Reshaping a nanobody against a hemerythrin-like protein

The target is a hemerythrin-like domain-containing protein from Polyangia, possibly a single domain of it. Its site is almost entirely helical, mixing small and nonpolar side chains with a few polar and charged ones. Every structure and binding outcome here comes from computer prediction rather than measurement.

Target sequence: MTDPFALHHDGLVQVHRALSGAFATVIAAPDLPHIIPAARTAAGFLNGHHMMESEVLFPGLRKRARLRSTDVGFLDACDREHHELHLLNERLLAAATAPHPAKIAIVSLARDIATHLAIHTKEEEAGLSPERLSEVISIEGFLEIGRELEDARARALAALGQQ

Starting nanobody, our first lead: QVQLVESGGGLVQAGGSLRLSCAASGRISDLMNVGWFRQAPGKERESVAAILWGVGNTHYADSVKGRFTISRDNSKNTVYLQMNSLKPEDTAVYYCAAGLFLPSYLGRRYDYWGQGTQVTVSS

Residues are numbered sequentially along each chain, without an antibody numbering scheme. All mutations are in the binder.

How does the CDR3 mutant L100T/F101Y stack up against the current lead? It is predicted to fall behind. L100 rests on the target's R153, A156, L157 and L160, and F101 on its V15, A18 and F45. Both mutations bring hydroxyls to largely nonpolar patches, a plausible cost, but the mutant has no reliable pose to confirm it.

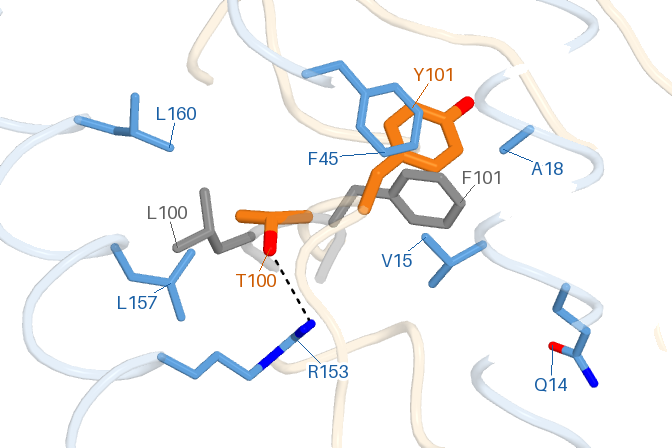
L100T and F101Y near target V15, F45, L157 and L160, with old side chains gray, new ones orange and target residues blue. Each close-up shows one of several predicted models, with close polar atoms joined by dashes; the text follows the consensus of the predictions, so the two can differ.

Which binds more strongly, L100I/Y112R or the current lead? The lead, the prediction says. Both CDR3 positions originally touch the target's L157. Isoleucine branches closer to the backbone and arginine adds charge, so either might spoil that packing; the new pose is too uncertain to tell.

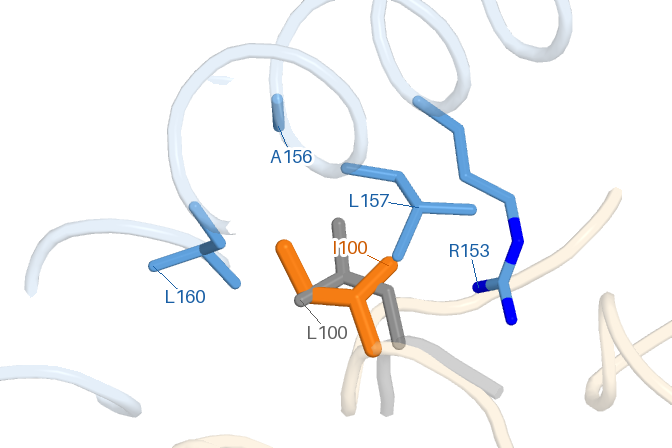
L100I beside target R153, A156, L157 and L160.

Will the target be bound less tightly after L52K/Y112V? Yes, in the prediction. L52 in CDR2 lies against the target's F45, where a charge probably fits poorly, and valine has less reach toward its L157. The mutant's contacts remain unresolved.

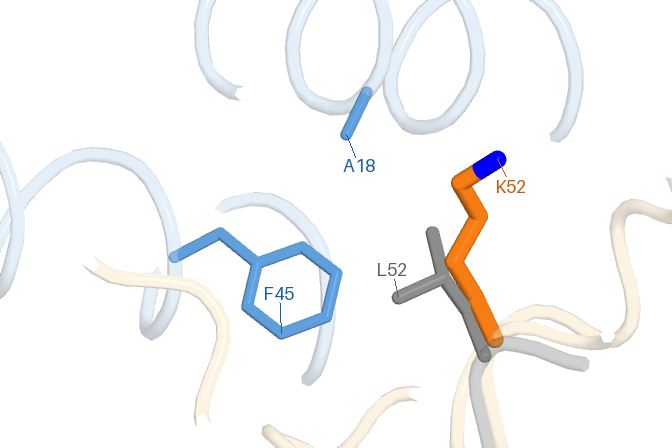
L52K beside target A18 and F45.

Is binding worse or better with L100F/G107L? It is computed to be far worse, with no dependable pose. Both mutations enlarge CDR3 residues, one against the target's L157 and L160, the other just brushing its L7. Crowding, or the loss of glycine's flexibility, could be responsible.

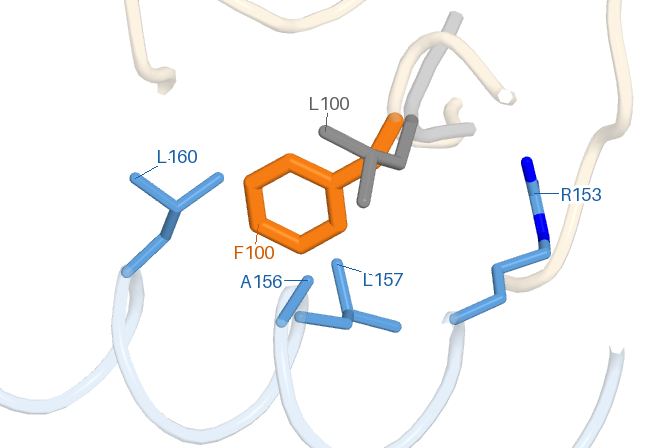
L100F, overlaid on the earlier pose, with target R153, A156, L157 and L160.

Does S29T/G99P strengthen or weaken the complex? It is predicted to weaken it greatly. S29 in CDR1 only grazes the target's L160, and G99 in CDR3 its R153, so these contacts explain little. Proline may distort the loop, though no trustworthy pose emerges.

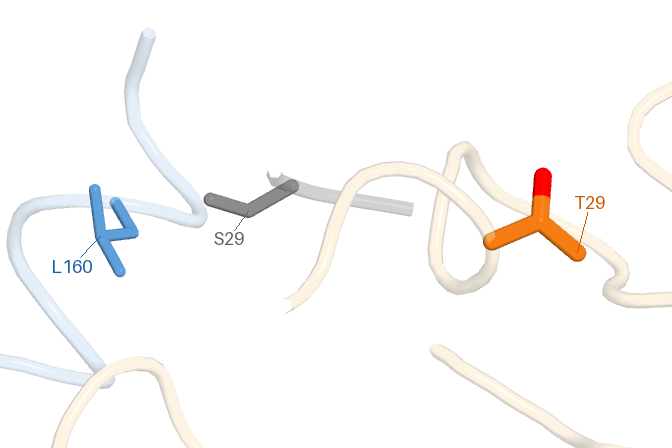
S29T, overlaid on the earlier pose, with target L160.

Does D30W strengthen binding? No, predicted binding gets weaker. This CDR1 aspartate lightly touches the target's T41 and F45. A bulky ring may not fit there, but the mutant cannot be placed with confidence.

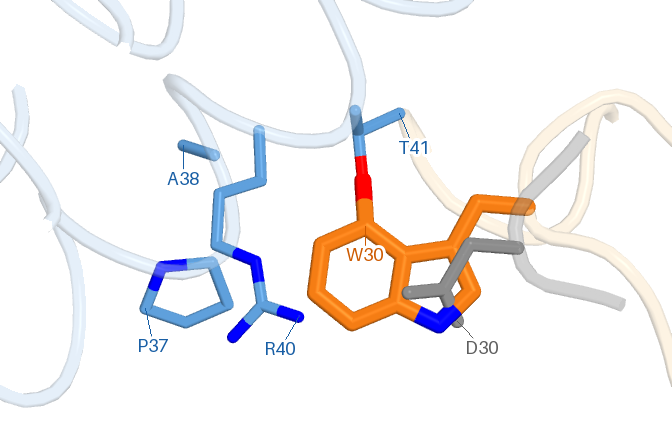
D30W beside target P37, A38, R40 and T41.

How does V55H/Y105L compare with the current lead? It is expected to trail. V55 in CDR2 nestles against the target's A22, T25 and T41, while Y105 in CDR3 spreads over its P4, L143, G146 and E150. Histidine may be too large or polar, or leucine may cover too little; no firm pose settles it.

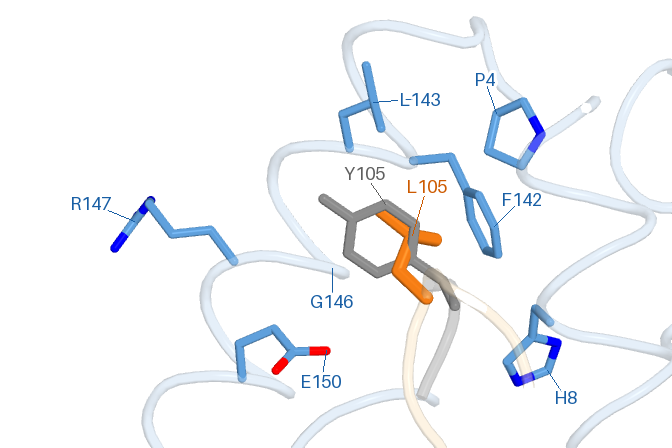
Y105L among target P4, L143, G146 and E150.

Which ranks higher, L106P/R109K or the current lead? Neither; their predicted binding looks equivalent. In CDR3, proline packs on the target's L7, which leucine only skimmed. Lysine keeps the backbone hydrogen bond to the target's R153 but loses the salt bridge to E150. The effects may cancel, and the starting design stays the lead.

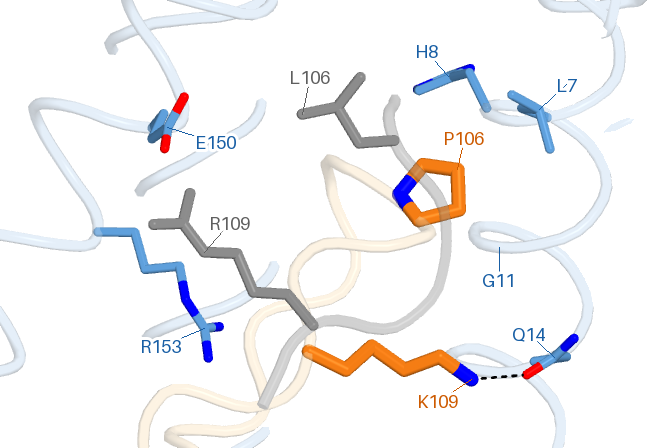
L106P and R109K with target L7, E150 and R153.

Will P103I loosen the grip on the target? No, the modelled grip tightens. This CDR3 residue trades the target's V15 and H49 for its nonpolar M52 and L149. Nearby, the binder's L102 gains a backbone hydrogen bond to target H49, and its Y105 reaches target L149. Removing proline perhaps lets the loop settle better. This mutant becomes the current lead.

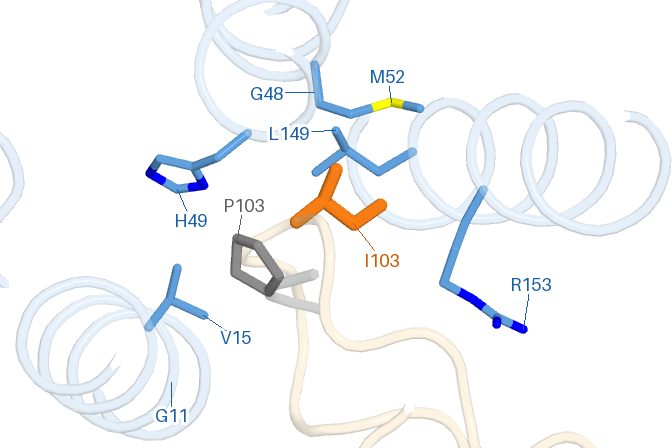
P103I among target V15, H49, M52 and L149.

Is binding better or worse with R109T/Y112R? Worse, by prediction. Threonine gives up the salt bridge to the target's E150 and the packing on R153, while position 112 hardly touches target L157 either way. Hydrogen bonds to the target's T41 and Q14 vanish elsewhere. The earlier lysine mutant held level without that salt bridge, so its loss alone is a doubtful explanation.

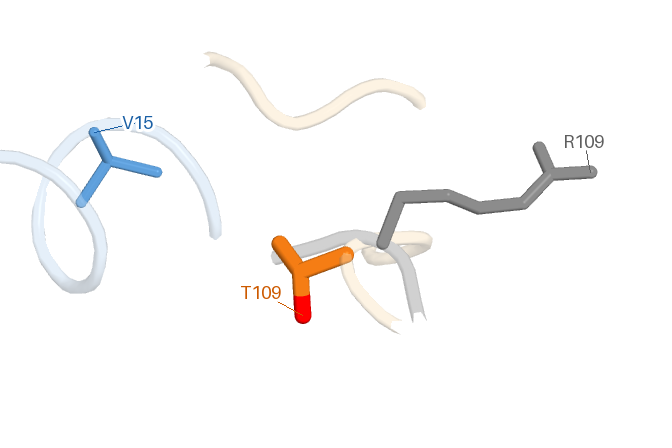
R109T with target V15, the old binder overlaid on the new pose.

Does S29P/S104G weaken or strengthen the complex? It is predicted to strengthen it greatly. Proline in CDR1 packs on the target's L160, which serine only grazed. In CDR3, glycine exchanges serine's packing on target G11 for light contact with H8, G11, L12 and V15, and CDR2 gains packing too. A stiffer CDR1, a more pliable CDR3, or both may help. The pair is carried forward.

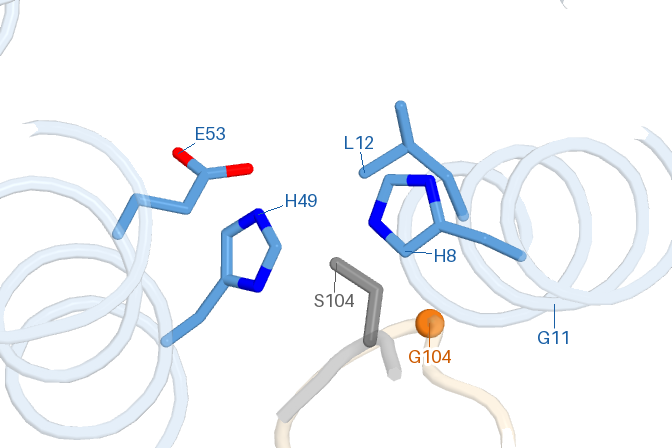
S104G near target H8, G11, L12 and H49.

Does L102K improve binding? No, computed binding is far weaker. This CDR3 leucine covers the target's F45, G48 and M52, and its backbone hydrogen bonds to H49. Lysine loses that bond and makes only glancing contacts. A positive charge probably suits neither this nonpolar patch nor the target's nearby R153.

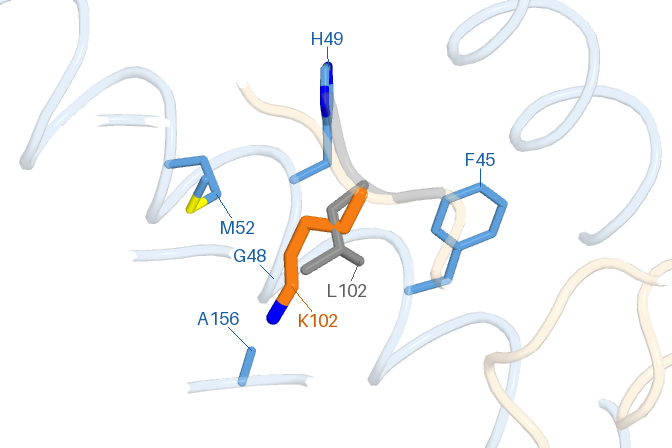
L102K among target F45, G48, H49 and M52.

Where does N57S/I103S stand against the current lead? Ahead, in the prediction. In CDR2, S57 loses asparagine's hydrogen bond to the backbone of target A18 and its packing on G21 and A22. In CDR3, S103 keeps target M52 but lets go of L149. These contacts do not explain the gain, though they suggest that position 103 needs no large nonpolar group. Both serines join the lead.

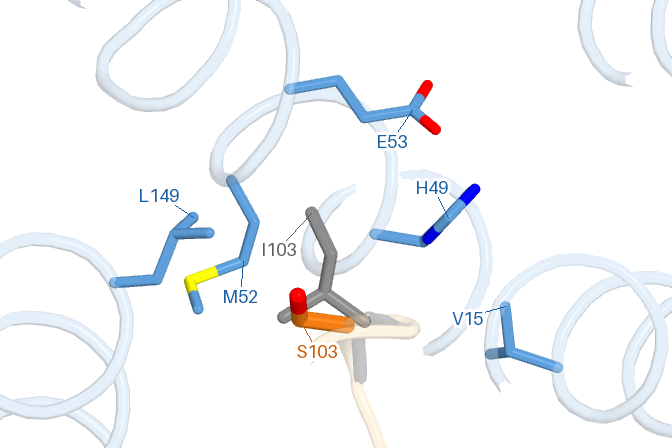
I103S among target V15, H49, M52 and L149.

Which holds the target more strongly, L100T or the current lead? The lead, by a wide predicted margin. Threonine hydrogen bonds to the target's R153 and still touches L157, but loses A156 and L160. With this mutation now on its own, we can infer that the new bond does not repay the lost nonpolar packing.

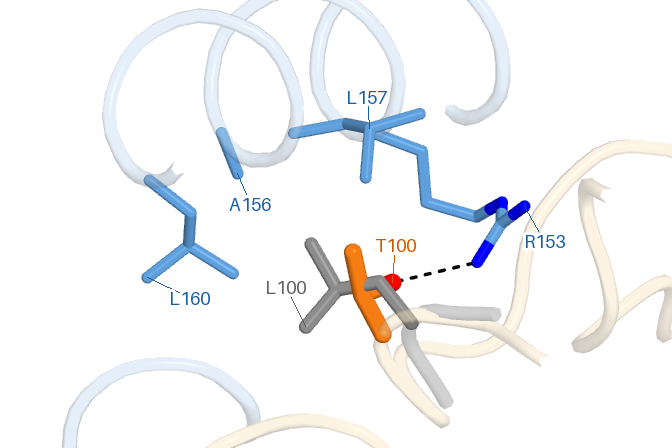
L100T beside target R153, A156, L157 and L160.

Will the target be held less tightly after L31N/S57N? Yes, far less, in the model. L31 in CDR1 packs on the target's G44, F45 and L160, a surface that polar asparagine scarcely touches. The restored N57 regains target G21. Since earlier leads carried N57, L31N is the likelier culprit, though it is not tested alone.

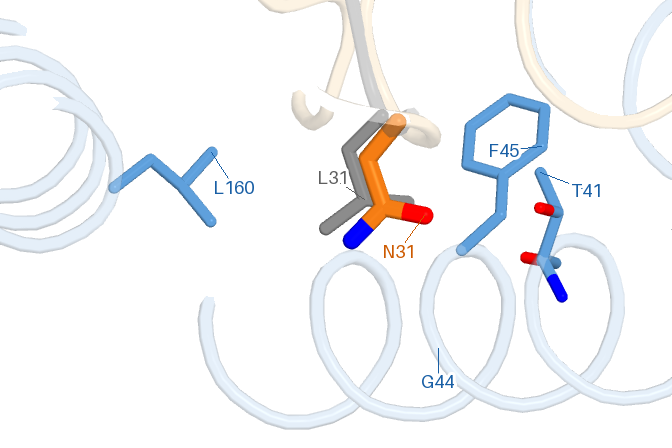
L31N among target T41, G44, F45 and L160.

Is binding worse or better with P29L/L100N? Far worse, as computed, and without a credible pose. Both original residues pack on the target's L160. Leucine may loosen CDR1, and asparagine is probably too polar for the patch that L100 covers.

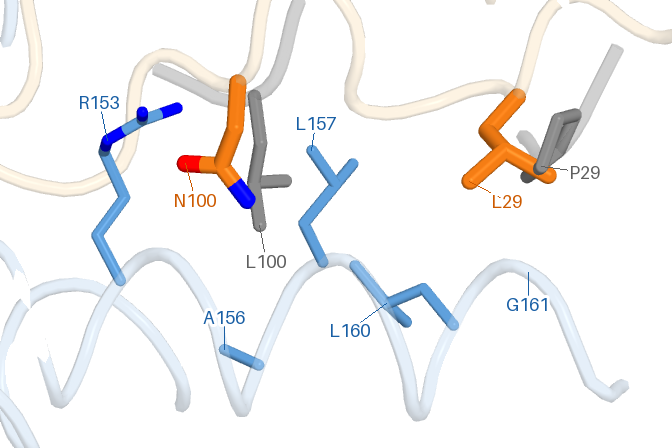
P29L and L100N near target A156, L157 and L160.

The best design overall is therefore the lead carrying S29P, N57S, P103S and S104G. It has a confidently modelled interface and is predicted to bind far better than the start.

Final sequence: QVQLVESGGGLVQAGGSLRLSCAASGRIPDLMNVGWFRQAPGKERESVAAILWGVGSTHYADSVKGRFTISRDNSKNTVYLQMNSLKPEDTAVYYCAAGLFLSGYLGRRYDYWGQGTQVTVSS

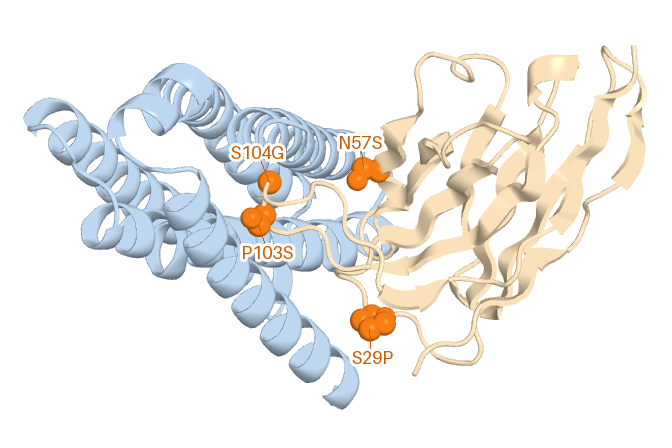
The final complex, with the target pale blue, the binder pale orange and side chains that differ from the start as orange spheres.

What, then, does this target want? The predictions favor a nonpolar core: binder L100 on the target's A156, L157 and L160, L102 on its F45, G48 and M52, and L31 on its G44, F45 and L160. The evidence is clearest at 100 and 102, where single mutations do great harm. Binder L52, V55, F101 and Y105 extend the packing, while R109 and D111 pair with target E150 and R153, though none of these is tested alone.

Around that core, the predictions favor proline at binder position 29 with glycine at 104, and serines at 57 and 103, each supported as a pair. They disfavor polar or charged replacements for the core leucines, tryptophan at 30 and the original proline at 103. Even nonpolar substitutes at 100 appear only in losing mutants, so leucine's shape may matter as well as its chemistry.